Target, an arrestin-like N-terminal domain-containing protein from a Planctomycetota bacterium: MIPGITLTDGLTAFAPGDYLTGSISWSSSERPAWLELRLFWYTEGKGTQDIGVAIRERFTDPGHHGEKTFNLKAPSHPLSCSGRLVSIRWALELVSSDDQPVVKVDVVIAPGARETVLGHVE
Starting binder, a 67-residue minibinder: NVPKNSPAYRFALRLVEAMKEVIKYRGYYTDEEARAKMYEYYEVVKAVGDKALTKIAQKLLDKFENQ

A model of the two together, with the target as the first chain:
Amino acid sequence: MIPGITLTDGLTAFAPGDYLTGSISWSSSERPAWLELRLFWYTEGKGTQDIGVAIRERFTDPGHHGEKTFNLKAPSHPLSCSGRLVSIRWALELVSSDDQPVVKVDVVIAPGARETVLGHVE
Amino acid sequence: NVPKNSPAYRFALRLVEAMKEVIKYRGYYTDEEARAKMYEYYEVVKAVGDKALTKIAQKLLDKFENQ
Repeated sequence: MIPGITLTDGLTAFAPGDYLTGSISWSSSERPAWLELRLFWYTEGKGTQDIGVAIRERFTDPGHHGEKTFNLKAPSHPLSCSGRLVSIRWALELVSSDDQPVVKVDVVIAPGARETVLGHVE
Repeated sequence: NVPKNSPAYRFALRLVEAMKEVIKYRGYYTDEEARAKMYEYYEVVKAVGDKALTKIAQKLLDKFENQ
């Protein structure tokens, strides 16, 4: 499978309540039963990684190839942040029915579309 | 508020517990190390967005600063 996720204007940073807009594309020799676009967050740096899928958009029987637009509302929490010890990360991911994660695009969801970077201590 | 059975809530709760541990074991850290941990954990709890856990973390930070 040759997958793609394209964000409108190449934007990868969003404020809560903004819309992540763009398109997915695929080309596959075998017809997948479904494709699923996920907007999800995960943690890094403190014990067991936590993961949450905020939005799932499933495309049933999408065919051998195609393109679909998406328009996802950025959730209000959790917010993206990059700390020295712990971080909260957001991403878009396209997953196929054959359990192959096919593409991932990192995004930021934070006030003013600006991630808090922690590590500037007094 | 964030659902108590969610991964986001559990993550924030683990950070609150880590803040309590920094206070409890204060003597094992330099002032700089303890302060860095406390402020970072507080900011990340705040980023999760649960009002009750954020208030608890804020009280722990205040306790740390006043000792």

The binder lays two helices across a patch of target strands and loops. From helix 1, binder P7 and A8 rest against target W41, F11 reaches T43, D50 and I88, and R14 pairs its charge with D50 while its side chain hydrogen-bonds to the backbone of T48. From helix 2, binder E40 hydrogen-bonds through its side chain to the backbone of target R84, L85 and V86, V44 covers C81, V86 and I88, and A47 meets L79, partly backbone to backbone. So the patch is largely greasy, with charged and polar spots among the hydrophobic ones.

Structures and binding changes alike come from a computer model's predictions, not from laboratory measurement. Each trial alters the baseline, the best design so far, and a mutation joins the baseline only if predicted binding improves. Try guessing each answer before reading it.

Q: Trial 1. What do Y to Q at position 28, in a loop, and A to E at position 36, in helix 2, do together?
A: The pair is predicted to boost binding, and both mutations join the baseline. Binder residue 28 has no steady target contact before or after. At 36, A only grazes target V121, whereas E forms a salt bridge with target R84. Opposite charges attract, which may help, but the trial cannot separate the two mutations.

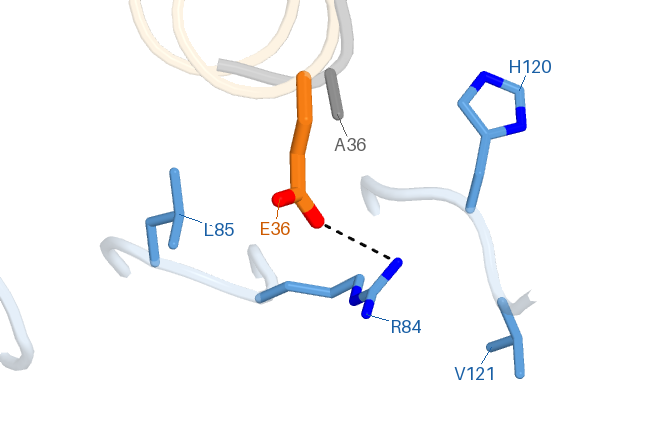
A to E at position 36, with the old side chain gray, the new one orange, and target residues R84, L85, H120 and V121 blue. Throughout, dashed lines are the polar contacts of just the one model drawn; the discussion ignores those that don't recur across predictions.

Q: Trial 2. What follows from E to R at position 43, in helix 2?
A: The modelled interaction gets weaker. Binder E43 lies against target L118, and R43 does too, so the listed contact does not explain the drop. The reversal from negative to positive charge is a possible cause.

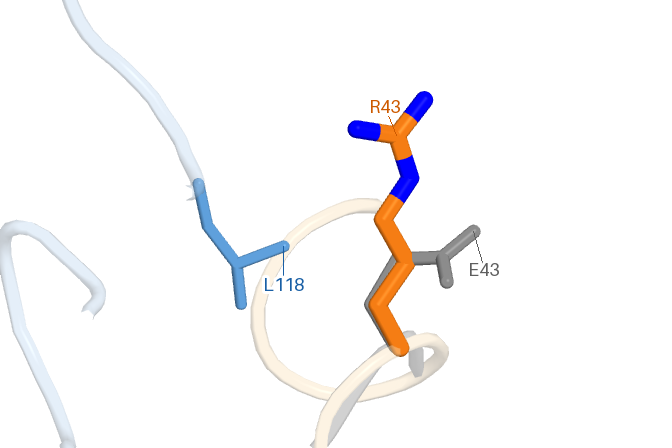
E to R at position 43, near target L118.

Q: Trial 3. How does the baseline respond to A to H at position 8, in helix 1, with G to E at position 49, in a loop?
A: This pair is expected to reduce affinity severely. Binder A8 touches only target W41; H8 touches W41, H77 and P78. Meanwhile E49 settles on target H77 and L79, where G49 has only a faint touch on H77. More contact does not mean better predicted binding here, perhaps because the larger side chains crowd the surface.

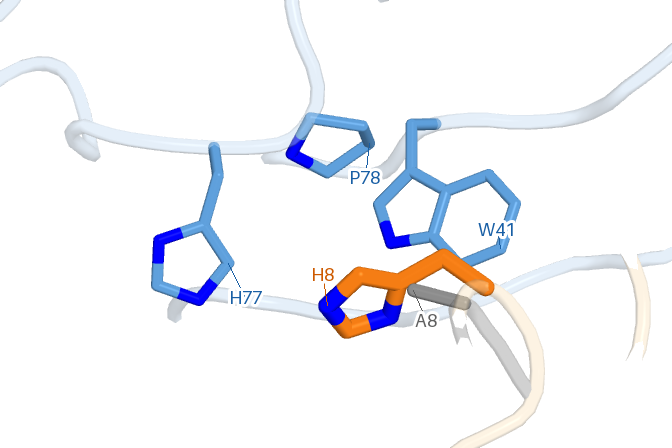
A to H at position 8, beside target W41, H77 and P78.

Q: Trial 4. What does V to S at position 2, in the loop before helix 1, change?
A: Predicted binding stays about level, so the baseline stands. Binder V2 leans on target H77, while the smaller, polar S2 hardly reaches it, and binder F11 loses its contact with target V86. The model seems to place little weight on the greasy contact at H77.

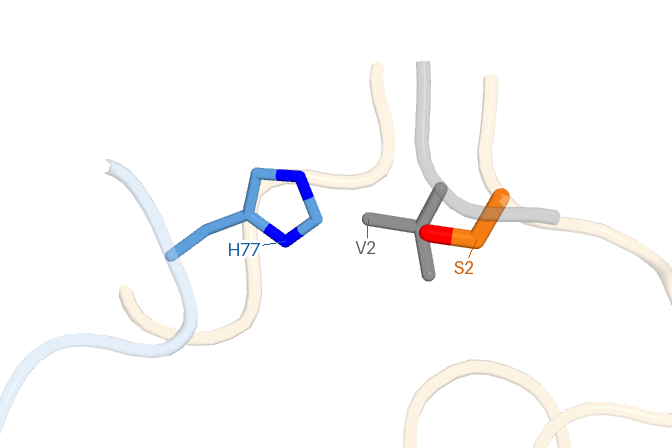
V to S at position 2, near target H77.

Q: Trial 5. What happens when E to I at position 43 and V to P at position 44 enter helix 2 side by side?
A: Together they are predicted to diminish binding. I43 keeps the contact with target L118. P44 still meets target C81 but trades I88 for V86. Elsewhere, binder V2 loses H77 and E40 loses its hydrogen bond to the backbone of V86. Proline fits poorly inside a helix, which is a likely reason, though I43 could contribute.

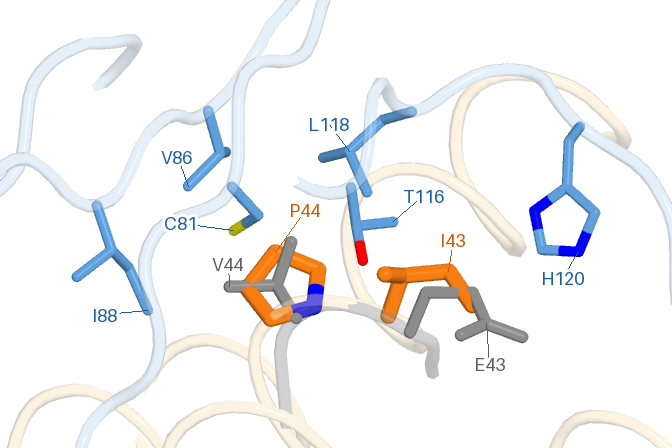
V to P at position 44 and E to I at position 43, near target C81, V86, I88, T116, L118 and H120.

Q: Trial 6. And V to I at position 44, on its own?
A: The modelled interaction holds steady. Binder V44 sits on target C81 and I88; I44 sits on V86, I88 and L118, while binder K37 lets go of L85. Both side chains are greasy and similar in size, which probably accounts for the even result.

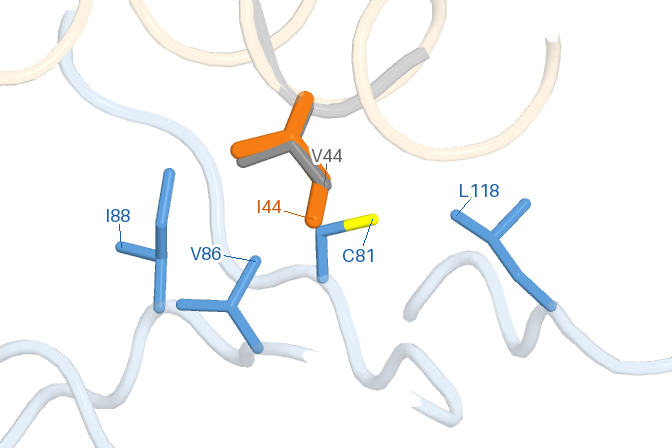
V to I at position 44, near target C81, V86, I88 and L118.

Q: Trial 7. What do Y to F at position 41 and E to Y at position 43, both in helix 2, bring?
A: No clear change in affinity is expected. F41 keeps target L85 but gives up V86, Y43 stays on L118 as E43 does, and binder K37 loses L85. Position 41 remains aromatic, so its hydroxyl group appears to matter little, although a gain and a loss could be cancelling out.

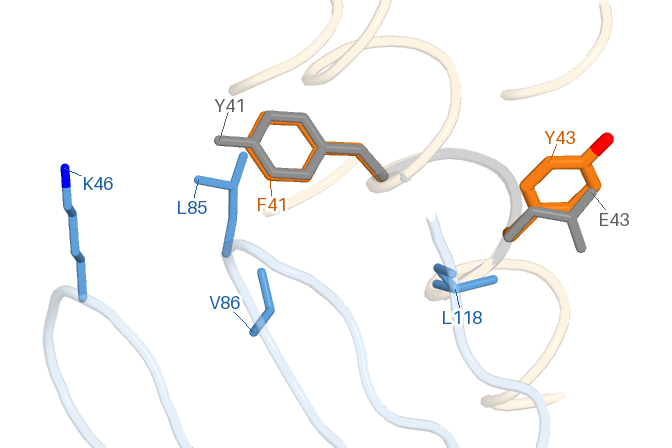
Y to F at position 41 and E to Y at position 43, near target K46, L85, V86 and L118.

Q: Trial 8. How do A to Q at position 8 and G to A at position 49 fare as a pair?
A: They are predicted to diminish binding. Q8 holds on to target W41, adds P78 and gains a hydrogen bond to H77, while A49 touches H77 as faintly as G49 does. The added contacts bring no predicted benefit; as with H8, the extra bulk of Q8 may be a poor fit.

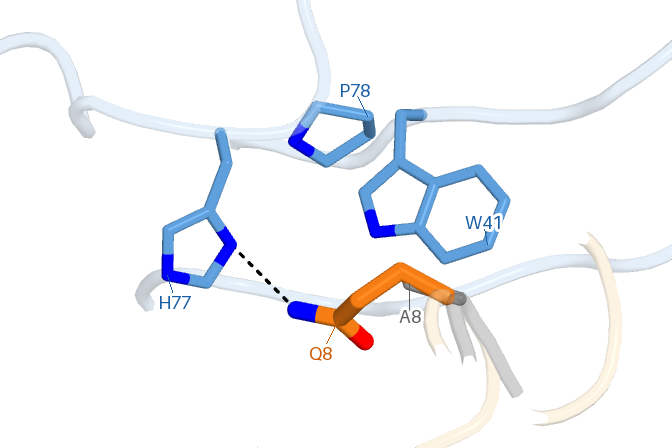
A to Q at position 8, near target W41, H77 and P78.

Q: Trial 9. What does A to L at position 47, late in helix 2, do?
A: It is expected to enhance affinity, and L47 joins the baseline. The backbone hydrogen bond with target L79 survives, as does the side-chain contact there. The longer L47 also reaches target C81 and T116, which A47 does not. Covering more of this greasy area probably explains the gain.

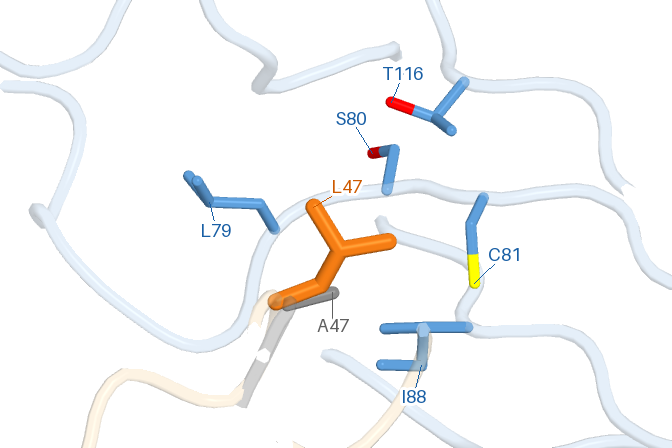
A to L at position 47, near target L79, S80, C81, I88 and T116.

Q: Trial 10. What if helix 2 carries E to F at position 40?
A: The modelled interaction becomes far weaker. F40 still lies against target G83, R84, L85 and L118, and adds V86. What disappears is the set of hydrogen bonds from the E40 side chain to the backbone of R84, L85 and V86. A phenylalanine side chain cannot make them, which likely costs more than its added contact returns.

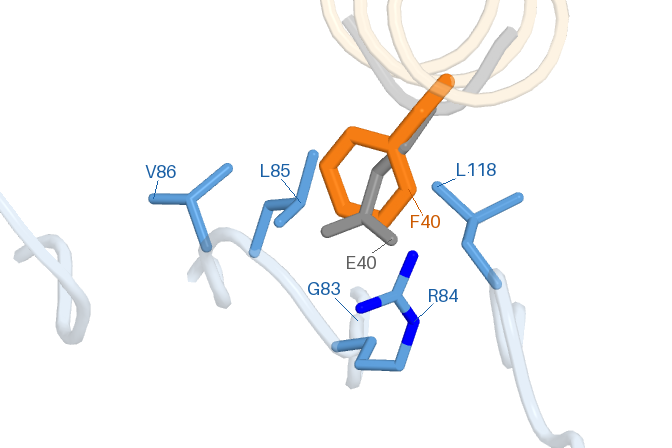
E to F at position 40, near target G83, R84, L85, V86 and L118.

Q: Trial 11. Helix 1 takes F to I at position 11 and R to M at position 14. With what effect?
A: Predicted binding drops steeply. In the baseline, binder F11 covers target T43, D50, V86 and I88, while R14 pairs with D50 and hydrogen-bonds to the backbone of T48. The model cannot settle where either new side chain goes. Losing the positive charge opposite D50 may be part of the cause, but the two mutations are not separated.

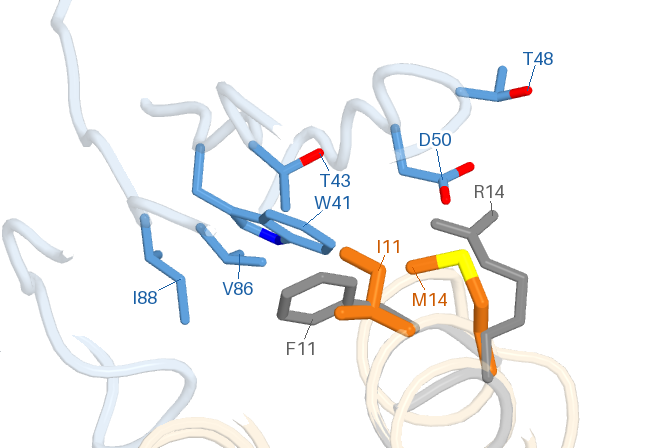
F to I at position 11 and R to M at position 14, near target W41, T43, T48, D50, V86 and I88.

Q: Trial 12. What comes of P to W at position 7, in helix 1, with V to S at position 48, in helix 2?
A: The pair is expected to reduce affinity greatly. W7 keeps target W41 but loses I51. S48 brushes H77 and P78 as V48 does, without V48's faint touch on I88. Tryptophan is much larger than proline and may not fit, though S48 could share the blame.

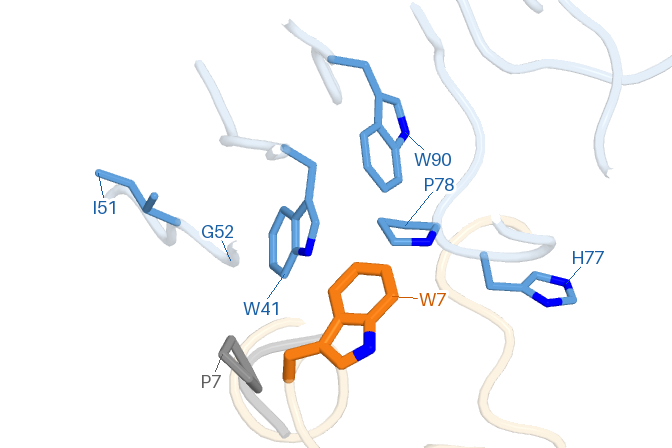
P to W at position 7, near target W41, I51, G52, H77, P78 and W90.

Q: Trial 13. What do R to K at position 14 and L to V at position 15 do in helix 1?
A: Predicted binding is essentially unchanged. K14 keeps both the salt bridge with target D50 and the hydrogen bond to the backbone of T48. V15 loses L15's slight touch on V86, and binder V44 loses I88. Keeping a positive charge at 14 is the likely reason the pair holds up.

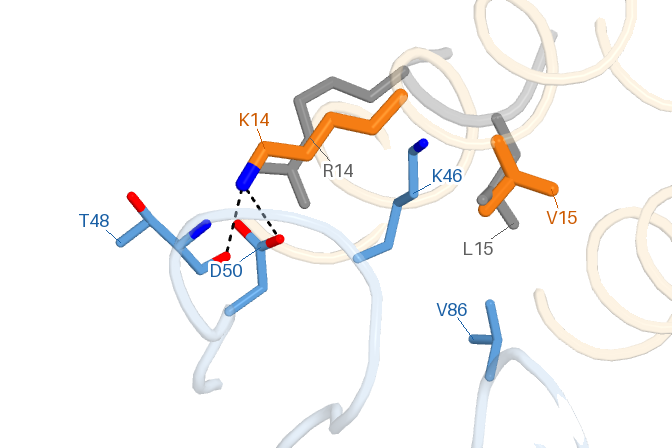
R to K at position 14 and L to V at position 15, near target K46, T48, D50 and V86.

Q: Trial 14. Position 47 now holds L. What does L to F do there?
A: It is predicted to diminish binding. F47 keeps the backbone hydrogen bond with target L79 and touches the same L79, C81 and T116, so the contacts do not explain the loss. The bulkier, flat ring may simply fit less well.

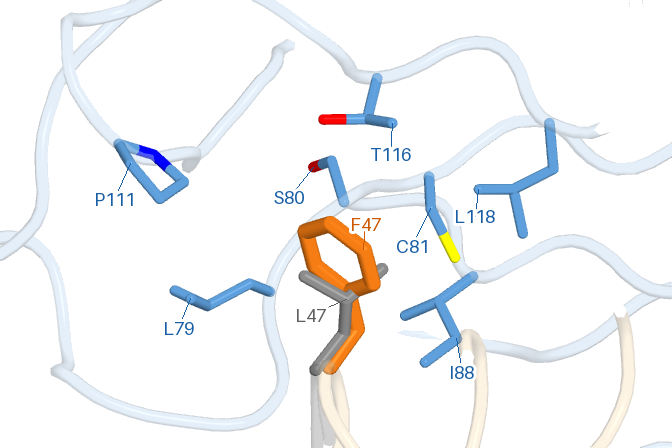
L to F at position 47, near target L79, S80, C81, I88, P111, T116 and L118.

Q: Trial 15. What results from F to K at position 11, in helix 1, with K to V at position 37, in helix 2?
A: The modelled interaction is about as strong as before. K11 gives up target V86 and I88 but stays on T43 and D50 and hydrogen-bonds to the backbone of T48. Binder R10 gains a salt bridge with D50, and V37 keeps only a trace of K37's contact with L85. The new polar contacts may offset the lost greasy ones.

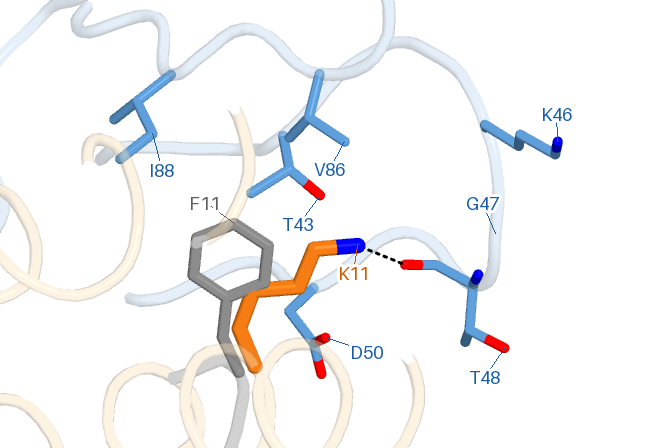
F to K at position 11, near target T43, K46, G47, T48, D50, V86 and I88.

Q: Trial 16. What does L to G at position 15, in helix 1, do by itself?
A: It is predicted to weaken binding drastically. L15 has only a slight touch on target V86, and G15 has none; binder V44 also loses I88. So little lost contact hardly accounts for so large a drop. Glycine makes helices more flexible, so a less stable helix 1 is a plausible cause.

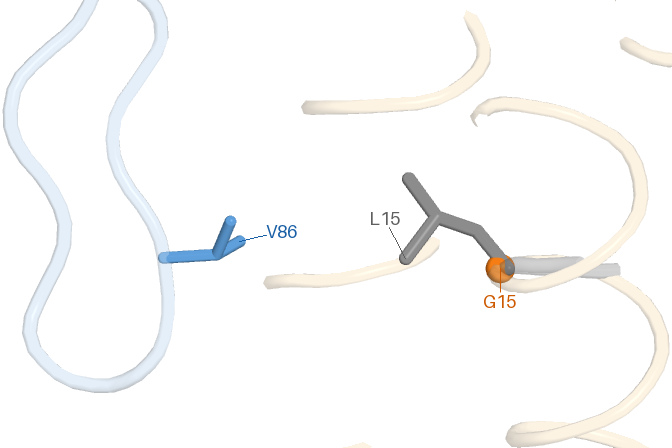
L to G at position 15, near target V86.

Q: Trial 17. How do K to Y at position 37 and E to Q at position 43 behave together in helix 2?
A: They leave predicted binding about where it is. K37 lies on target L85 with its positive charge close to that of K46; Y37 rests on both residues without that charge. Q43 stays on L118, and binder V44 gains V86. Easing the like-charge clash brings no visible gain.

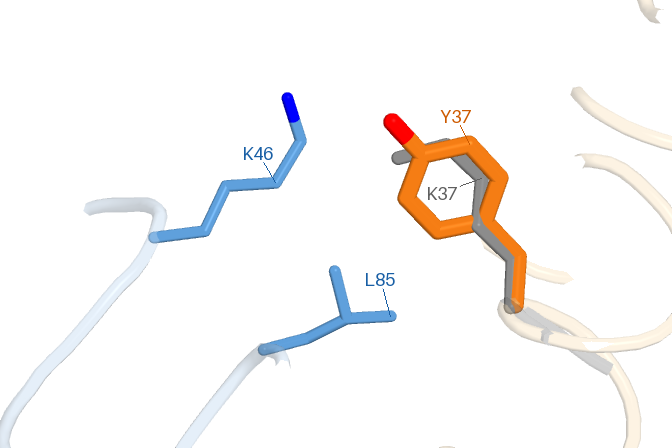
K to Y at position 37, near target K46 and L85.

Q: Trial 18. What do R to Y at position 14 and E to F at position 40, one in each helix, do?
A: The modelled interaction gets very much weaker. The baseline's salt bridge from binder R14 to target D50 and the hydrogen bonds from E40 to the backbone of R84, L85 and V86 are gone, and neither new side chain has a reliable modelled position. Neither replacement carries a charge, which fits the loss, but the shares cannot be divided.

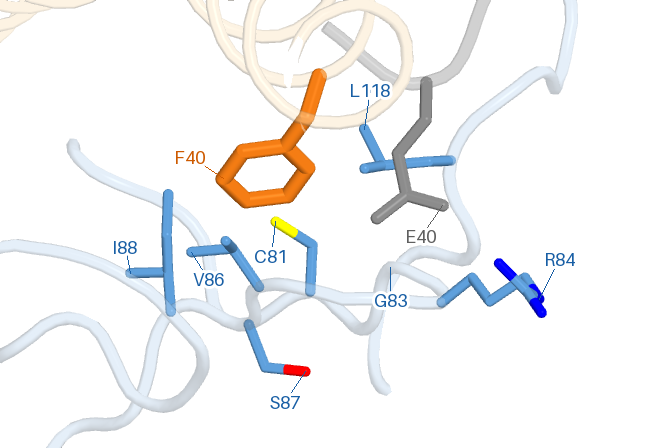
E to F at position 40, near target C81, G83, R84, V86, S87, I88 and L118.

Q: Trial 19. What if E to A at position 36 undoes one of the first trial's mutations?
A: Affinity is expected to stay about the same, so E36 remains in the baseline. A36 loses the salt bridge with target R84 and the contact with L85. That bridge therefore seems worth little in this setting, and the source of the first trial's gain stays open.

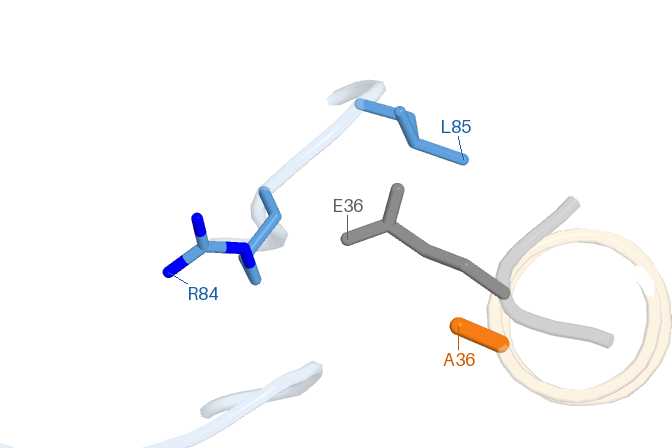
E to A at position 36, near target R84 and L85.

The best design overall is the baseline with Q28, E36 and L47, and it is predicted to bind far better than the start: NVPKNSPAYRFALRLVEAMKEVIKYRGQYTDEEAREKMYEYYEVVKLVGDKALTKIAQKLLDKFENQ

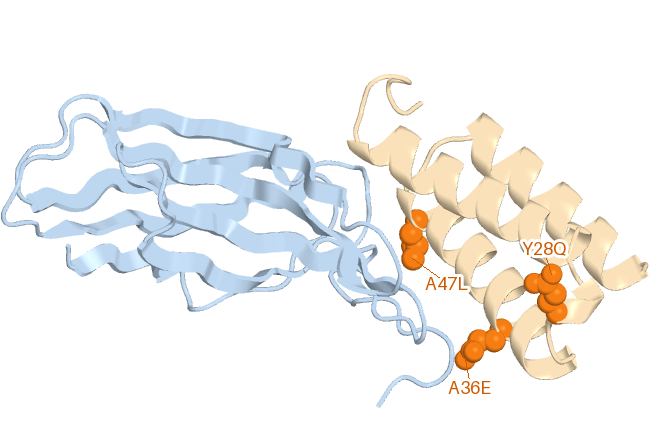
The whole final complex, with the target pale blue, the binder pale orange, and the side chains that differ from the start as orange spheres.

What does this target want from a binder? The predictions most clearly favor E at position 40, whose side chain hydrogen-bonds to the backbone of target R84, L85 and V86; F there fares very badly, even alone. At 47 they favor a mid-sized greasy side chain over target L79, C81 and T116: L does better than the smaller A or the bulkier F. Position 14 appears to need a positive charge facing D50, since K passes while M and Y fail, though each was tested with a partner.

Position 44 suits V or I against the greasy strand residues, and proline is best avoided there. Position 15 needs a residue that supports the helix, so avoid glycine. Small A at 8 and compact P at 7 look safest beside W41, with the caution that their replacements were tested in pairs. At 11, F covers the greasy surface, yet K holds level alongside V37, so grease is not strictly required.

Other positions are more forgiving. S passes at 2, V and Y pass at 37 in pairs, and A passes at 36. At 43, Q and Y pass in pairs, but R is best avoided. Above all, the predictions favor contacts that fit over contacts that are merely numerous.